Side-chain changes in a minibinder against a Flavobacterium GNAT acetyltransferase

The surface this binder covers is mostly loops, with a little strand and helix at the edges. It offers a phenylalanine among small polar residues, a glycine-rich loop, and a few charged side chains. It belongs to an acetyltransferase (GNAT) family protein from Flavobacterium, and the sequence may be just one domain. All structures and binding effects here come from computation, not experiment.

Target sequence: MPVIAKFIVANEENAYKVSEMANTYYTTSKQKDTEKENTVSAFLNKANSFTTEWLMTFDVTGEDEDRVEEPLALLVLISANLPKEAEGGKPLYIERTIPSVNDEANQKLLNRAFEIAAQRKHDVVWAEVKPADTAMANFYKELGFRESGKRDEALLFKKAL

Starting binder: SAFERNLEGIKDAFEKKLREFIEEFADDETELYKYVKKEMKKYLKFLKDLLKLARAGKIPEEDEEKVMKEVDERQKKVYKLYVKFMKEAEKR

The binder has 92 residues and meets the target mainly through helices 1 and 3. Its Phe14, Lys17, Met40, Gln75, Val78, Tyr79 and Tyr82 surround target Phe50, while its Asn6 hydrogen bonds to target Asn81. Each mutant is built on and compared with the best design so far, which I call the reference.

With F14I, predicted binding rises. Binder position 14, on helix 1, rests against target Phe50 both as phenylalanine and as isoleucine. Binder Ala13 now reaches that ring too, and binder Asp72 and Lys76 pick up target Asn81 and Asn48, respectively. Binder Lys17 loses its salt bridge to target Glu53, and binder Tyr79 its hydrogen bond to the backbone of target Ala10. The smaller, branched side chain may let the helices settle more comfortably around Phe50. This mutant becomes the reference.

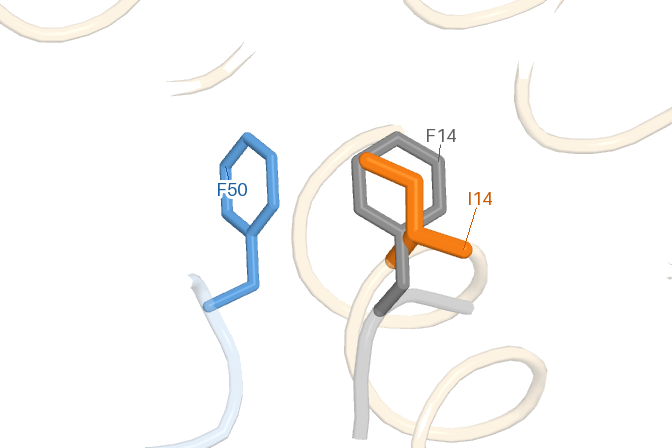
F14I beside target Phe50, with the old side chain in gray, the new one in orange and target residues in blue. Only one of the repeated predictions is pictured each time, with dashes for its possible hydrogen bonds; the text goes by what most predictions agree on, which may be fewer bonds.

Grafting A13S onto the reference loosens its predicted grip. The alanine, on helix 1, touches target Phe50. Serine instead lies against target Thr51 and hydrogen bonds to target Ser79, and the bridge from binder Lys17 to target Glu53 returns. A hydroxyl has to shed water to enter an interface, so the new polar contacts may not repay that cost and the lost nonpolar contact. Ala13 stays.

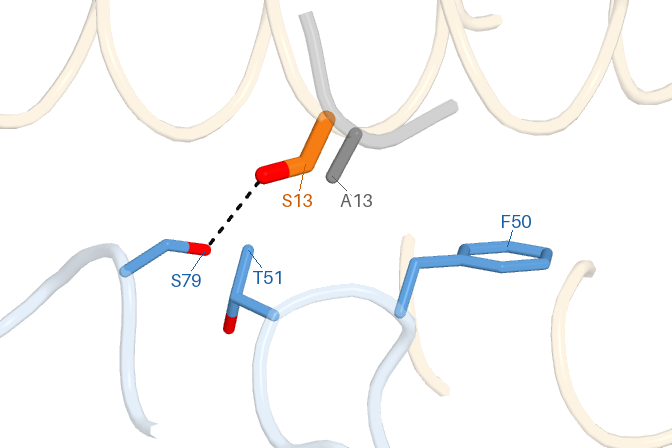
A13S with target Phe50, Thr51 and Ser79.

My guess from the modelling is that K76R leaves binding about the same. Either side chain reaches from helix 3 to target Asn48. Both are long and positive, and arginine's guanidinium group finds no new partner, so the reference keeps Lys76.

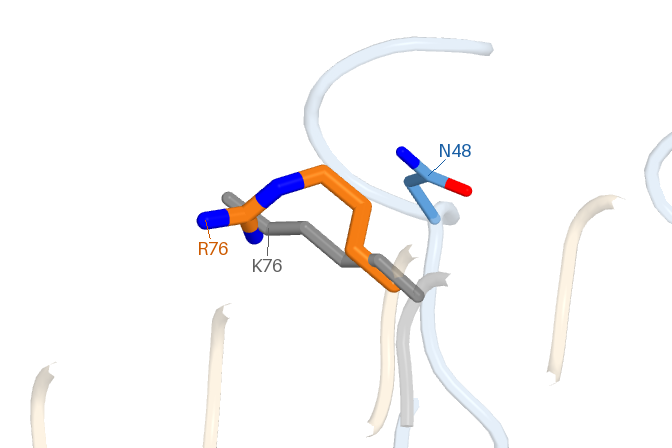
K76R beside target Asn48.

I'd call G9F a big winner for predicted binding. Binder Gly9, on helix 1, only grazes target Thr51, Ser79 and Ala80, whereas phenylalanine lies against target Ala80, Lys90 and Pro91. The ring probably fills vacant space, covering nonpolar surface on the proline and the lysine's hydrocarbon stem. Replacing glycine may also steady the helix.

Around it, binder Arg5 gains a hydrogen bond to the backbone of target Gly89, and binder Lys17 and Tyr79 recover their links to target Glu53 and Ala10. Binder Asp12 loses its salt bridge to target Lys90, and binder Ile10 and Ala13 slip off target Thr51 and Phe50, respectively. The reference is now F14I/G9F.

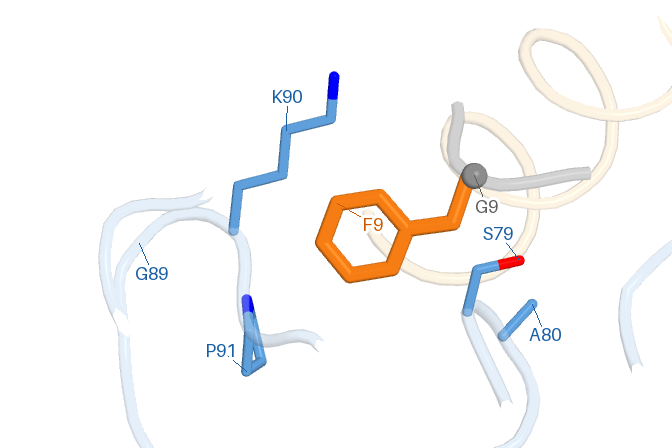
G9F with target Ser79, Ala80, Gly89, Lys90 and Pro91.

Given R5T, computed binding stays roughly level. Binder Arg5, early in helix 1, hydrogen bonds to the backbone of target Gly88 and Gly89. The shorter threonine makes no lasting contact, and binder Tyr79 also stops resting on target Ala10. Hydrogen bonds to a glycine-rich loop may be worth little when water can replace them. The change is not kept.

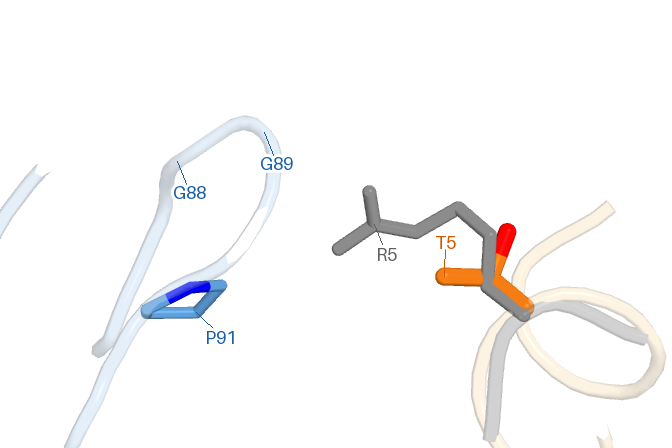
R5T near target Gly88, Gly89 and Pro91.

Putting Q75K on the reference greatly loosens its modelled grip. Binder Gln75, on helix 3, sits against target Ser49 and Phe50 and hydrogen bonds to the Phe50 backbone. Lysine keeps Ser49 but leaves Phe50, bonding to target Thr51 instead. Elsewhere, binder Lys17 presses on target Glu53 but comes near the like charge of target Arg120, and binder Arg5 lets go of target Gly89. Lysine may fit this spot poorly, though these contacts alone don't establish why the drop is so large. Gln75 stays.

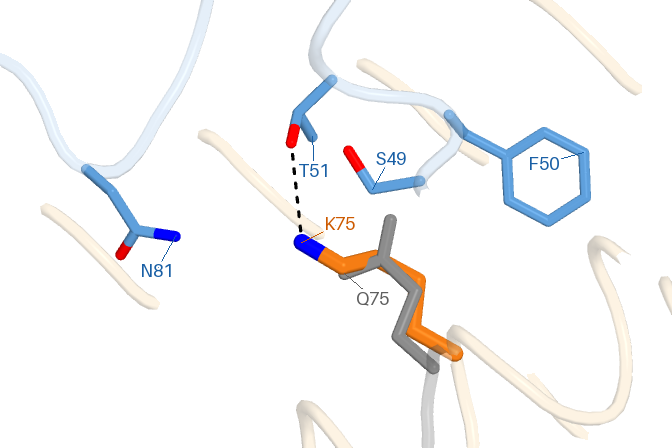
Q75K with target Ser49, Phe50, Thr51 and Asn81.

Going by the prediction, N6Q weakens binding severely. Binder Asn6, on helix 1, nestles against target Asn81 and hydrogen bonds to both its backbone and side chain. Glutamine hardly reaches that residue, and binder Asp72 and Lys76 lose their contacts with target Asn81 and Asn48 as well. Charges rearrange around target Arg120, including a new salt bridge from binder Glu20, without rescuing the mutant. The amide is the same, so I infer that one extra methylene puts it out of register with its partners. Asn6 stays.

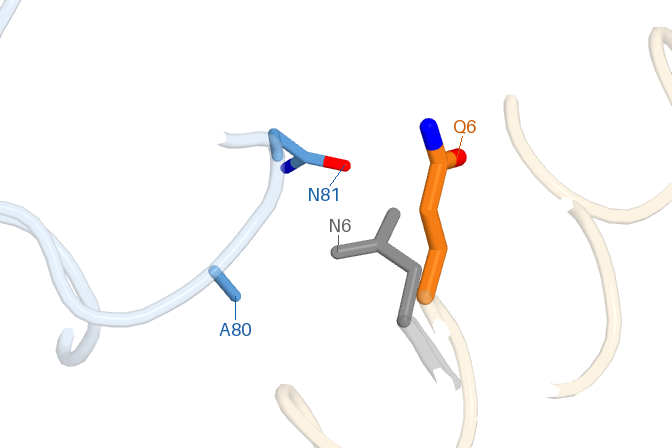
N6Q with target Ala80 and Asn81.

I'd count K16D a winner for expected binding. Binder Lys16, on helix 1, lies against target Arg120, putting positive next to positive. Aspartate keeps that contact and forms a salt bridge with target Lys90, so trading repulsion for attraction is the likely explanation. Binder Phe9 shifts from Lys90 toward target Leu82 and Gly89, while binder Asp12 settles on Lys90. The hydrogen bonds from binder Arg5 to target Gly89 and binder Asp72 to target Asn81 disappear. The reference becomes F14I/G9F/K16D.

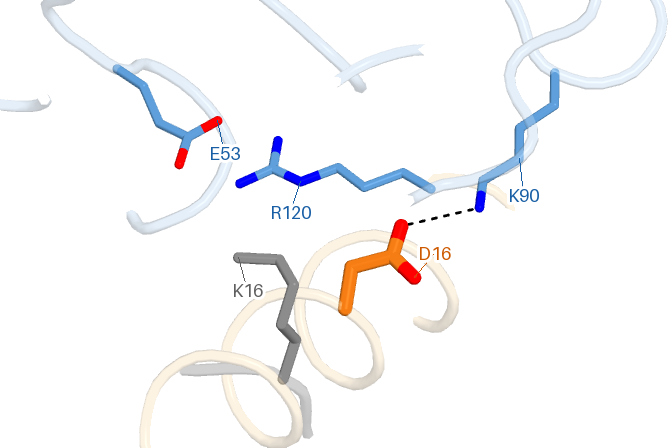
K16D with target Glu53, Lys90 and Arg120.

Predicted binding holds about steady with Q75M. Methionine cannot make glutamine's hydrogen bond to the target Phe50 backbone, but it lies along target Ser49, Phe50 and Thr51. Either the broader packing compensates or that bond matters little. The reference keeps Gln75.

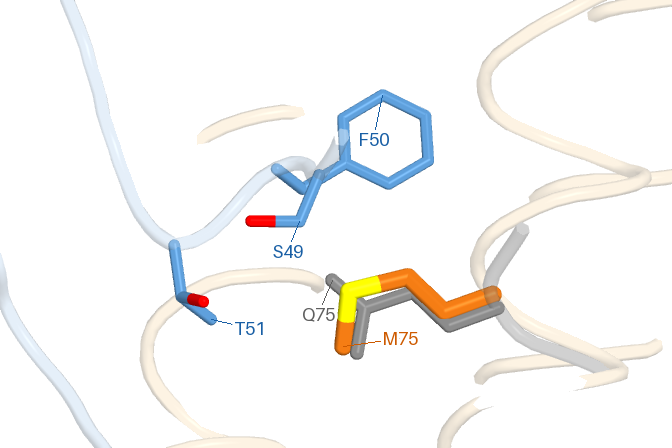
Q75M with target Ser49, Phe50 and Thr51.

Adding Q75R to the reference leaves its computed grip essentially unchanged. Arginine gives up glutamine's contacts with target Phe50, keeps target Ser49 and hydrogen bonds to the backbone of target Asn48. Neither positive charge nor leaving Phe50 is therefore enough to explain the lysine result. Arginine's longer reach may offer an alternative that lysine lacks, but Q75K was made on an earlier reference, so the comparison is imperfect. Gln75 again stays.

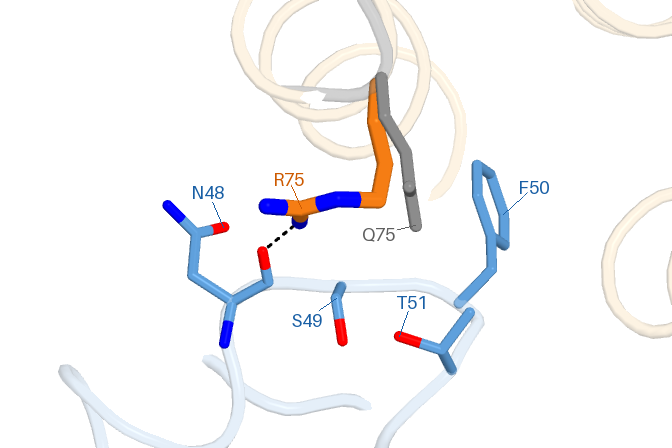
Q75R with target Asn48, Ser49, Phe50 and Thr51.

My reading of the model is that K76S makes no real difference to binding. In the current reference, binder Lys76 only brushes target Asn48, and serine does likewise. Together with K76R, this suggests that neither length nor charge matters much here. Lys76 is retained.

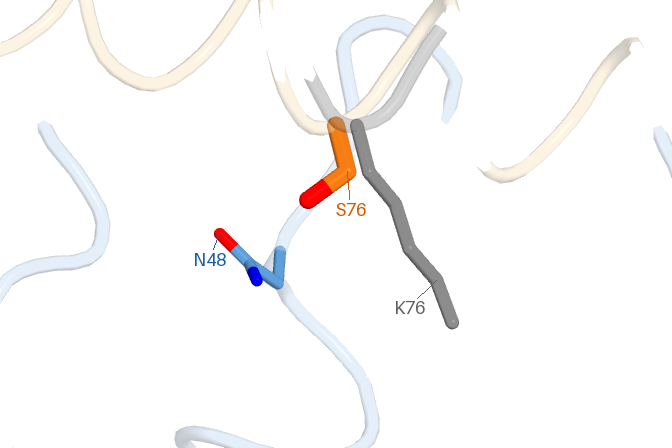
K76S near target Asn48.

I'd call Y82F neutral for predicted binding. Binder Tyr82, on helix 3, leans on target Phe50, and phenylalanine does the same. The ring seems to supply the contact, with the hydroxyl adding little. The reference keeps its tyrosine.

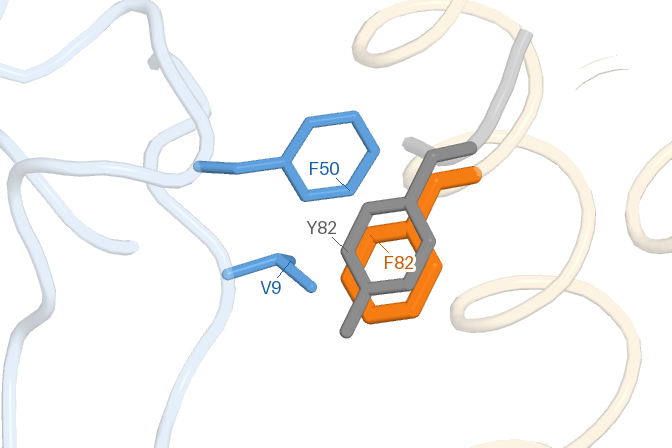
Y82F with target Val9 and Phe50.

With R5N, expected binding stays about level. Binder Arg5 now bonds only to the backbone of target Gly88, and asparagine has no persistent partner at all. Binder Ile10 gains contact with target Ala80. As with threonine, the arginine seems dispensable, but the change brings no clear benefit and is dropped.

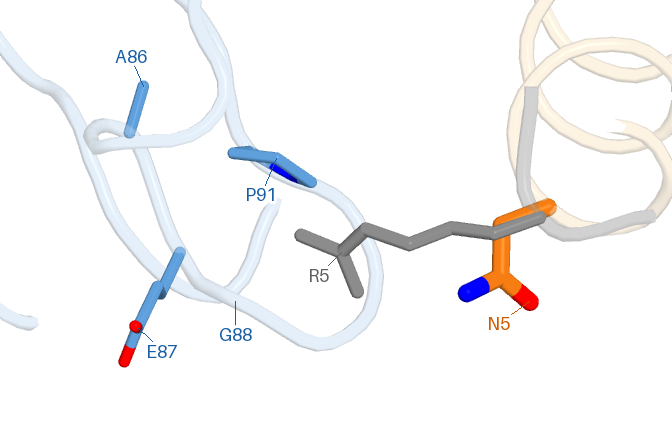
R5N near target Ala86, Glu87, Gly88 and Pro91.

Grafting on A54L leaves the predicted grip much as it was. Binder position 54 is on helix 2, and neither alanine nor leucine stays in touch with the target. The extra nonpolar bulk presumably has no target surface to cover. Ala54 stays.

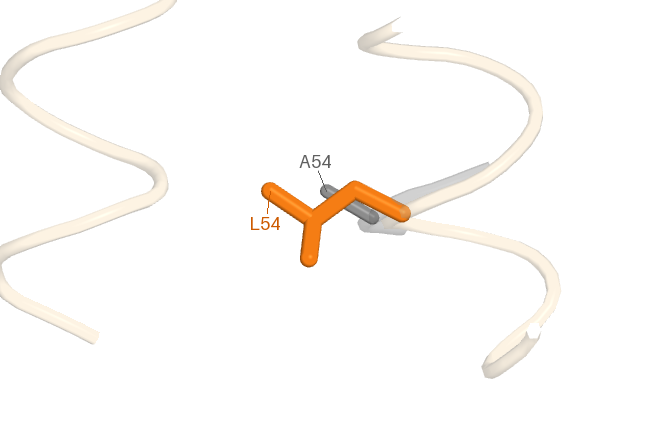
A54L, with no target residue close enough to be drawn.

My guess, again from the model, is that R5I leaves binding about unchanged. Isoleucine loses the hydrogen bond to the target Gly88 backbone and forms no stable contact, while binder Ile10 again meets target Ala80. A nonpolar side chain thus fares like the polar replacements, which fits a position at the rim of the interface. Arg5 stays.

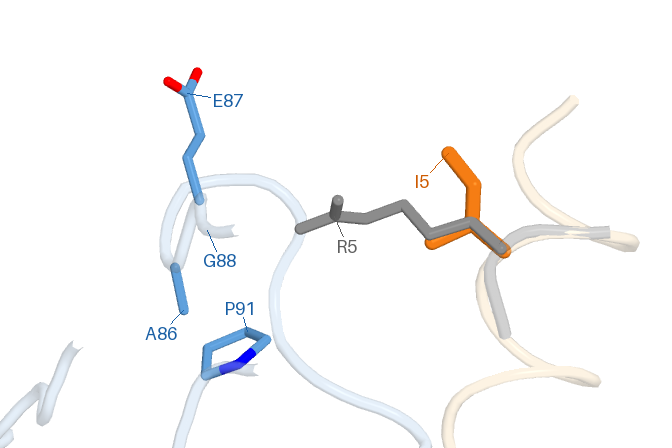
R5I near target Ala86, Glu87, Gly88 and Pro91.

The best design overall is F14I/G9F/K16D. It is predicted to bind far better than the starting binder, and its interface is modelled with confidence.

Final binder: SAFERNLEFIKDAIEDKLREFIEEFADDETELYKYVKKEMKKYLKFLKDLLKLARAGKIPEEDEEKVMKEVDERQKKVYKLYVKFMKEAEKR

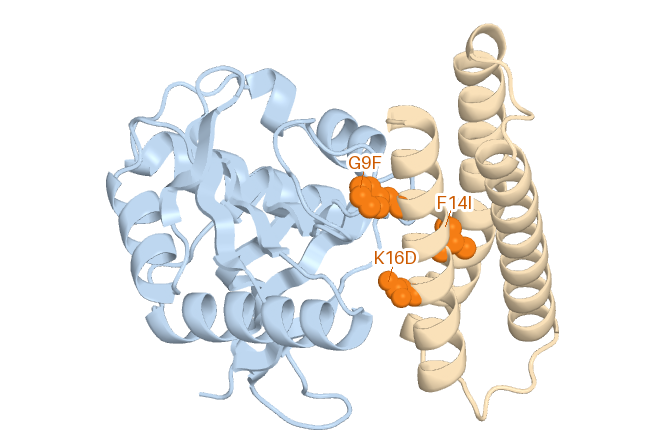
The final complex, with the target in pale blue, the binder in pale orange and the side chains that differ from the start as orange spheres.

For this target, the predictions favor a largely nonpolar cradle around its Phe50. Isoleucine beats phenylalanine at binder position 14, and either aromatic ring tried serves at 82. Binder Met40, Val78 and Tyr79 line the same cradle, and binder Val83 and Met86 cover target Val9, though none of these was varied. Along helix 1, the predictions favor a large ring at 9 against target Ala80, Leu82, Gly89 and Pro91, asparagine at 6 to pair with target Asn81, and an acidic side chain at 16 near target Lys90 and Arg120.

They argue against leaving glycine at binder position 9, lengthening Asn6 to glutamine, putting serine at 13, or using lysine at 16 or 75. Glutamine, methionine and arginine all look acceptable at 75, while binder positions 5, 54 and 76 show little predicted preference among the side chains tried.